# Substitutions in a minibinder against a pyridoxamine 5'-phosphate oxidase N-terminal domain-containing protein

The target was a pyridoxamine 5'-phosphate oxidase N-terminal domain-containing protein.

Target sequence: MTLSPALSALADESFVSLTTFRRSGVGVSTPVWISRDGTELIVTTPRKSGKVKRLRNDPRVTLVPCDRRGRVKEGAAVVEGSARIVSDEETVERLGKVFARKYRLEYRVFLFIEGIVTRGDRTRVMLRISDR

Starting binder sequence: SRRQARKLRRILRLARKYRPGYKIDPEEVEDLAELLADPEAVERVADMIAQSDLDPEVAEEFIEALLD

Backbone model:
């Protein structure tokens, strides 16, 4: 099985703006590192992030290519998807290595700092993103 | 460099402040030192921290240390 064409185009990006939704319907957009595992895109995020909280209520997402500061080009195509939270330790560790291989030093240093800022309660989960 | 060493020490001090008892892996120290030698990489990491869902007061201390 392969990614849909729209999701496949995003797999080559470093950053996408990921939008998750509050119960009110208001979207919250943040830049995320994107990678691919098989037929799905993957995003790593802390277990206690706002993204995870919102996705437990509403699994819908939108994705659009962006720069590292989250800036989106005028006219960029918005891709719709559904995100599934994956938290088992073995899978999270394996997918973390995929991210470390793609993003190298900057990813490792960011994770180190994140681990300090969250005071060690920084268990990460993965978001597996597929077509809706 | 002396500036890079100062930044490294400040970041390690913040690590001890916010996560006492955490044993920093020597590879983590090496990664940080290598990053600090590349100002553009430092700026990219600082930008990502600023845009993250992290505690903004603590995150800002790290951003200041990175960009010092």

All structures and outcomes were computed predictions, with nothing measured in the laboratory.

## A15G and L35M

In the starting binder, A15 in helix 1 touched target I116, and L35 in helix 2 lay against target L105, E106 and V109. Together, A15G and L35M impaired predicted binding, so the start remained the working design. Glycine only grazed I116 and methionine lost E106, suggesting looser packing at both sites.

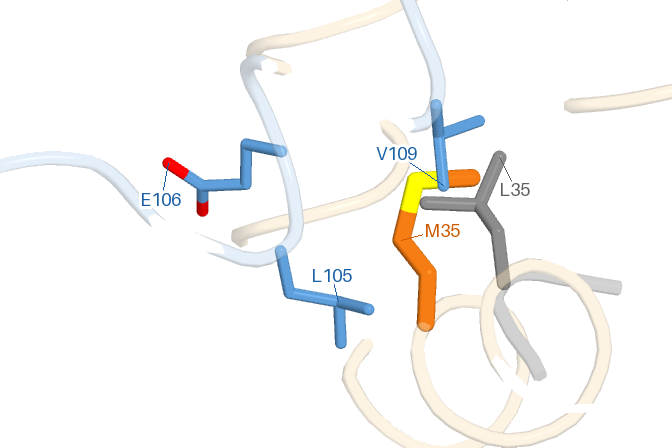
L35M, with the old side chain in gray, the new in orange, and target L105, E106 and V109 in blue. Here and below, any dashes link polar atoms that lie close in one sampled model; some don't hold up in repeat predictions, and the text doesn't count them.

## M48H and D53E

Binder M48 in helix 3 contacted target F15, W33 and F110, while loop residue D53 brushed target S49, G50 and K51. Relative to the working design, M48H with D53E made a better predicted binder, and both were kept. Histidine retained W33 and F110. Glutamate, probably through its longer reach, met S49, hydrogen-bonded to the G50 backbone and formed a salt bridge with K51. Either substitution could account for the gain.

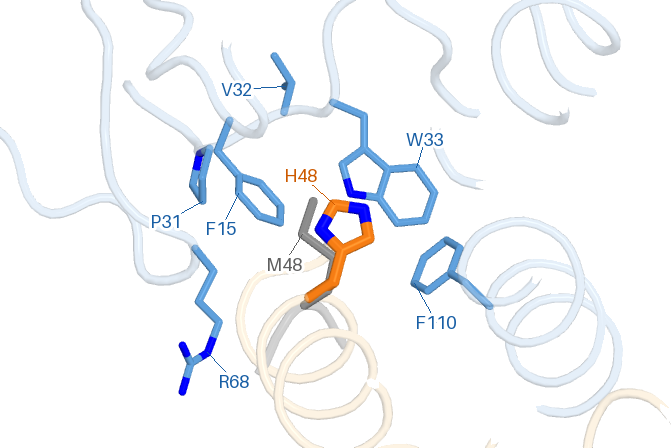
M48H beside target F15, W33 and F110.

## V45F and D47E

On binder helix 3, V45 touched target E106, and D47 formed salt bridges with target R68 and R69. According to the prediction, the V45F and D47E candidate bound far worse than the working design and was discarded. It could not be placed reliably on the target, so crowding by the phenyl ring was only a conjecture.

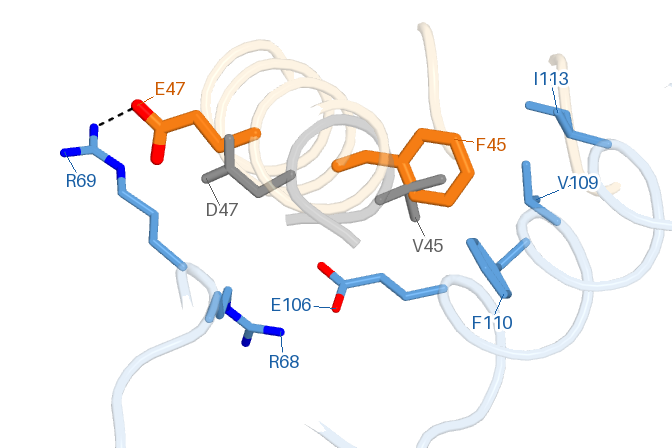
V45F and D47E with target R68, R69 and E106.

## R19Y

Binder loop residue R19 rested against target I116, R119 and G120. R19Y improved predicted binding and joined the working design. Tyrosine kept I116 and R119, and binder S52 gained contact with target F110. The ring plausibly covered nonpolar surface without bringing positive charge to an arginine-bearing stretch of the target.

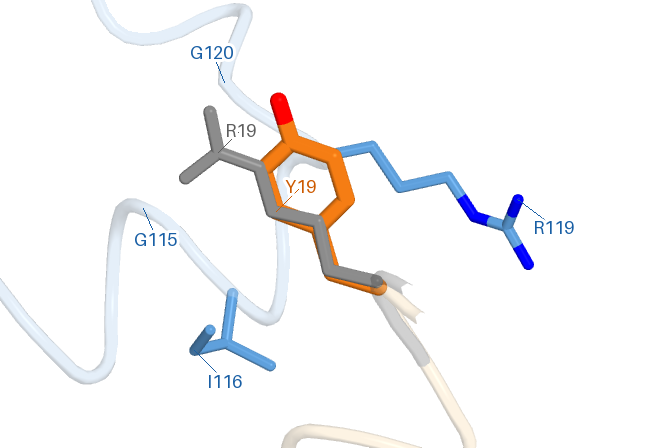
R19Y beside target I116, R119 and G120.

## L32I and L66Q

Binder L32 in helix 2 lightly touched target V109 and F112, as L66 in helix 4 did target I113. Compared with the working design, L32I with L66Q made a far poorer predicted binder and was dropped. Isoleucine engaged both neighbours more fully and glutamine still skimmed I113, so the contacts did not explain the loss. The leucines may have supported the binder's own core.

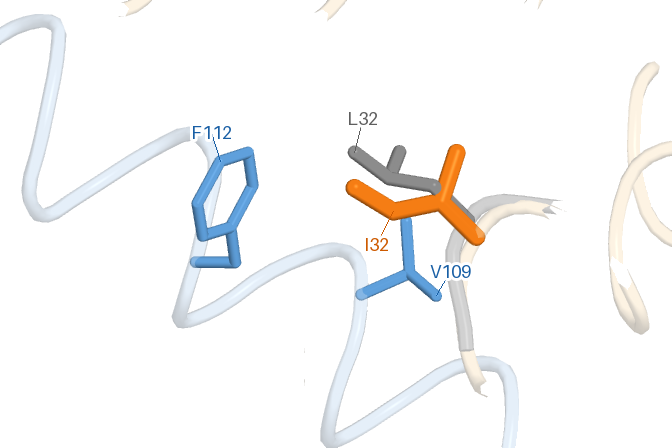
L32I beside target V109 and F112.

## L32W and H48F

Binder L32 grazed target V109 and F112, while H48 met target W33 and F110. The L32W and H48F candidate was predicted to bind far worse than the working design and was set aside. Tryptophan contacted target V109, F112 and I113, and phenylalanine added target F15. Despite this wider contact, the larger rings may have disturbed the packing of the helices.

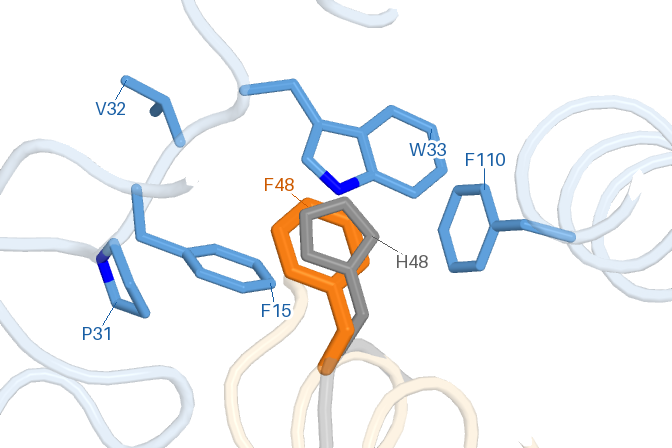
H48F among target F15, W33 and F110.

## D31P and F62Y

Binder D31 in helix 2 touched target L105 and formed a salt bridge with target R108; F62 in helix 4 covered target I113, I116 and V117. D31P with F62Y greatly impaired predicted binding and was rejected. Proline lost L105 and the salt bridge, and tyrosine lost I116. Proline may also have distorted the helix, and a hydroxyl may have suited the nonpolar patch poorly.

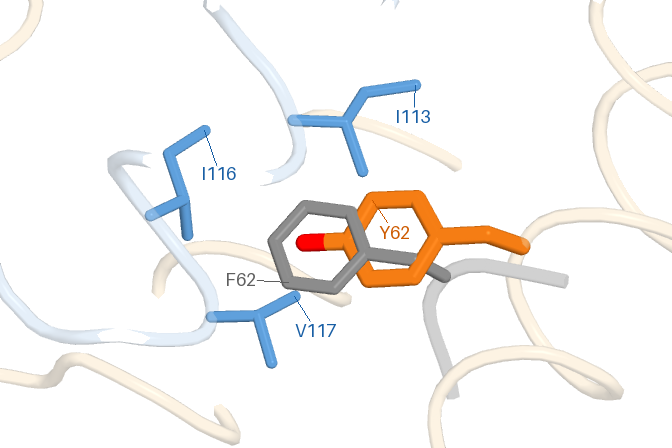
F62Y beside target I113, I116 and V117.

## H48I and E53D

Binder H48 lay against target W33 and F110, and E53 engaged target S49, G50 and K51. Relative to the working design, H48I with E53D made a poorer predicted binder, and neither was kept. Isoleucine added target F15, while the shorter aspartate lost the K51 salt bridge. Returning to a nonpolar residue and a short acid apparently gave up some benefit of the earlier pair.

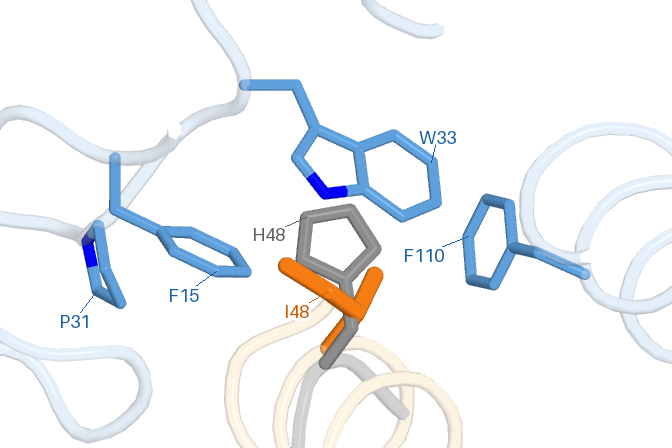
H48I among target F15, W33 and F110.

## L35A and H48A

Binder L35 contacted target L105, E106 and V109, and H48 touched target W33 and F110. According to the prediction, the L35A and H48A candidate bound far worse than the working design, which stood. Binder A35 reached only L105, although A48 kept both aromatic partners. The small methyl groups probably left interface space unfilled.

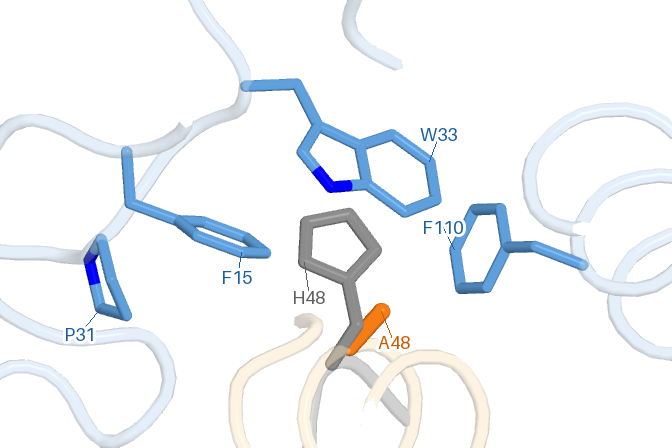
H48A beside target W33 and F110.

## Y19D and H48A

Binder Y19 sat against target I116 and R119, and H48 against target W33 and F110. Y19D with H48A sharply weakened predicted binding and was discarded. Both positions kept those partners, and aspartate added a hydrogen bond to the target G120 backbone and a salt bridge with target R122. These gains may have been outweighed by losing two rings and the backbone hydrogen bond from binder Y18 to target R119.

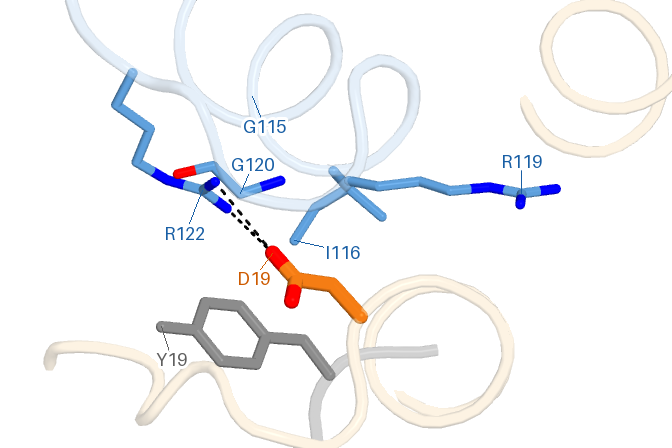
Y19D with target I116, R119, G120 and R122.

## I24F and V45T

Binder loop residue I24 touched target F112, and V45 touched target E106. Against the working design, I24F with V45T made a roughly equivalent predicted binder and was not adopted. Phenylalanine kept F112, threonine only skimmed target E106 and V109, and binder E53 lost its salt bridge with target K51. Either both substitutions were tolerated or their effects cancelled.

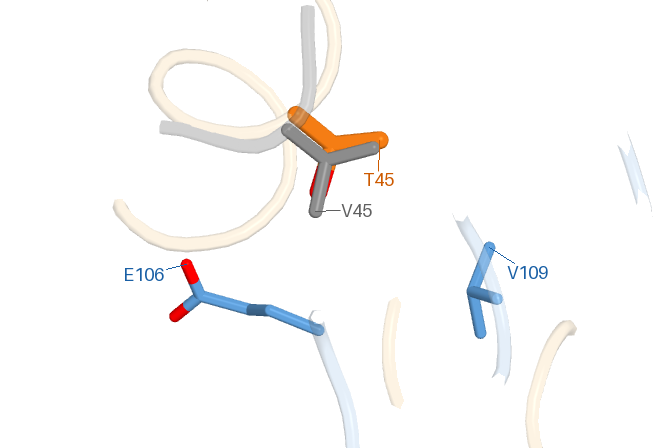
V45T beside target E106 and V109.

## R44K and E53A

Binder R44 in helix 3 touched target R68 and formed a salt bridge with target E106, while E53 engaged target S49, G50 and K51. In the prediction, the R44K and E53A candidate bound far worse than the working design, and it was dropped. Lysine preserved the bridge but lost R68, and alanine made no consistent contact. Losing the loop's polar anchor was a plausible cause, though lysine may have contributed.

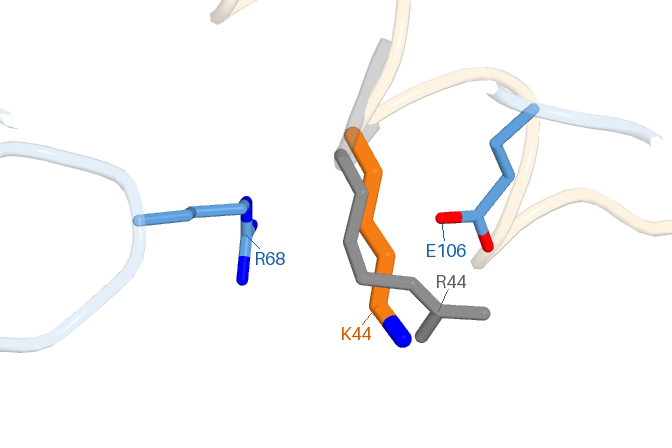
R44K beside target R68 and E106.

## Y18Q and A41Q

Binder Y18 in helix 1 hydrogen-bonded through its backbone to target R119, and A41 in helix 3 touched target E106. Y18Q with A41Q improved predicted binding, and both were carried forward. Binder Q18 kept that bond, contacted target I116 and V117, and hydrogen-bonded to the V117 backbone. Binder Q41 still met E106, while E53 lost its bridge to target K51. The new contacts suggested position 18 as the source, but neither substitution was tried alone.

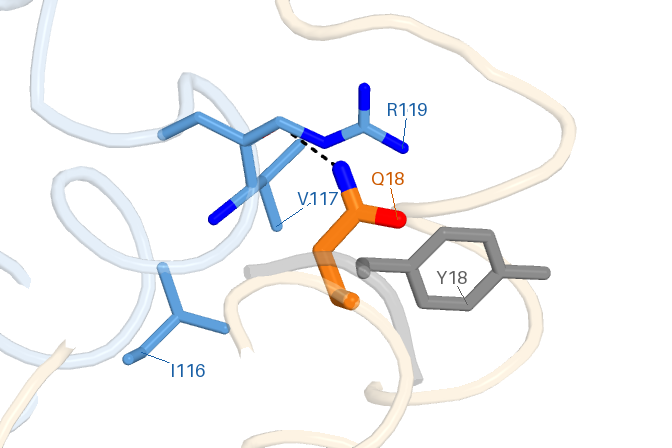
Y18Q beside target I116, V117 and R119.

## E28A and Q51D

Binder E28 in helix 2 rested on target F112, and Q51 in helix 3 on target P31. Relative to the working design, E28A with Q51D made a poorer predicted binder and was rejected. Both contacts persisted and so offered no explanation, although aspartate generally favours helices less than glutamine does.

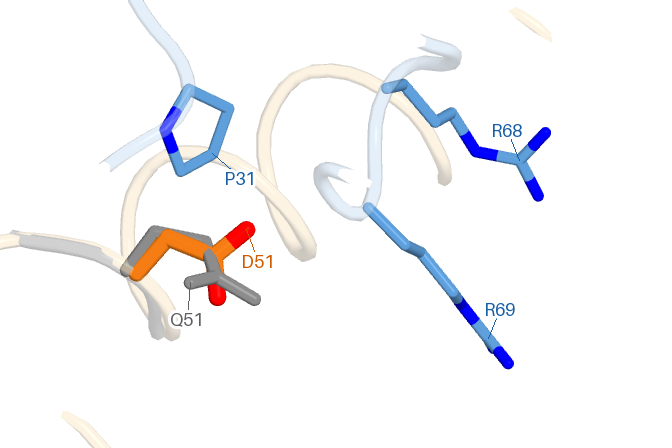
Q51D with target P31, R68 and R69.

## L32V and D55L

Binder L32 made marginal contact with target V109 and F112, as loop residue D55 did with target V117. The L32V and D55L candidate was predicted to bind worse than the working design and was not kept. Valine met only F112, leucine still grazed V117, and binder L54 lost its own contact with V117. Altered core packing or a shifted loop could have been responsible.

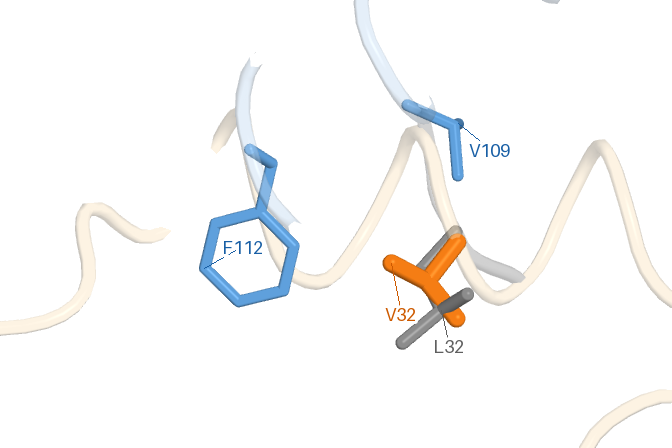
L32V beside target V109 and F112.

## Y19Q

Binder Y19 contacted target I116 and R119. Y19Q greatly impaired predicted binding, so tyrosine stayed. Glutamine retained R119 but lost I116. Because arginine and aspartate had also reached I116 in poorer designs, tyrosine's advantage probably lay in its broad aromatic surface more than in contact alone.

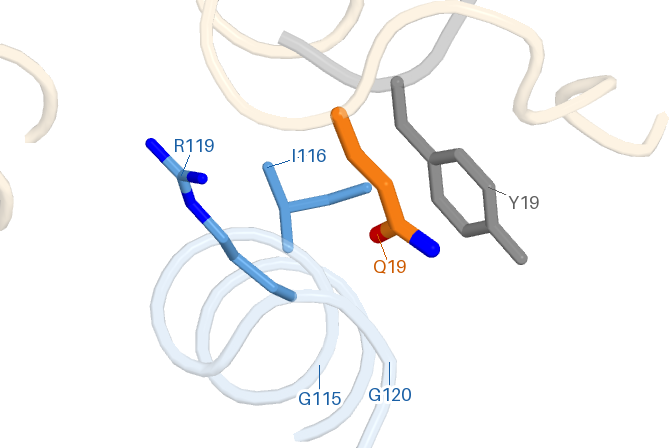
Y19Q beside target I116 and R119.

## The final design: Y18Q, R19Y, A41Q, M48H and D53E

The best design carried these five substitutions. Its interface was modelled with confidence, and it was predicted to bind far better than the start.

Final binder sequence: SRRQARKLRRILRLARKQYPGYKIDPEEVEDLAELLADPEQVERVADHIAQSELDPEVAEEFIEALLD

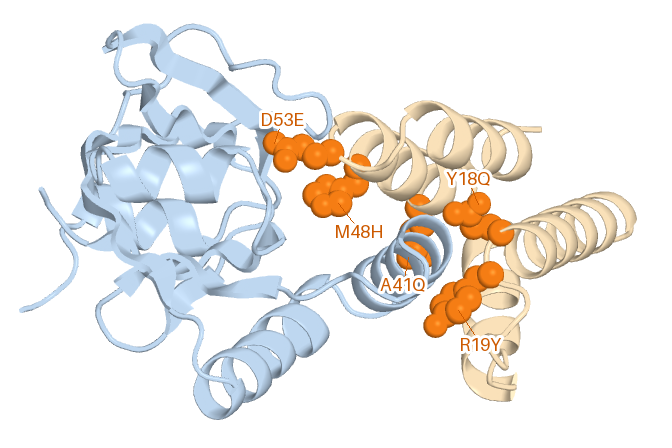
The final complex, with the target in pale blue, the binder in pale orange and the substituted side chains as orange spheres.

## What the predictions favoured

The predictions favoured nonpolar cover for the target's helical surface from L105 to V117, supplied by binder L35, I49, L54 and F62. Tyrosine at binder position 19, against target I116 and R119, was the best-supported preference, since only that position was varied alone.

Paired substitutions pointed to histidine at binder position 48 against target W33 and F110, and to Q18 and E53 as polar side chains able to reach the target's backbone. Binder D31, R44 and D47 supplied charges complementary to target R108, E106 and the R68–R69 pair, respectively.

The predictions disfavoured replacing Y19 and, with the caution due to paired changes, replacing binder L32, L35 or H48, shortening E53, or placing proline at 31 or a bulky ring at 45. Added bulk or a new salt bridge did not reliably improve predicted binding.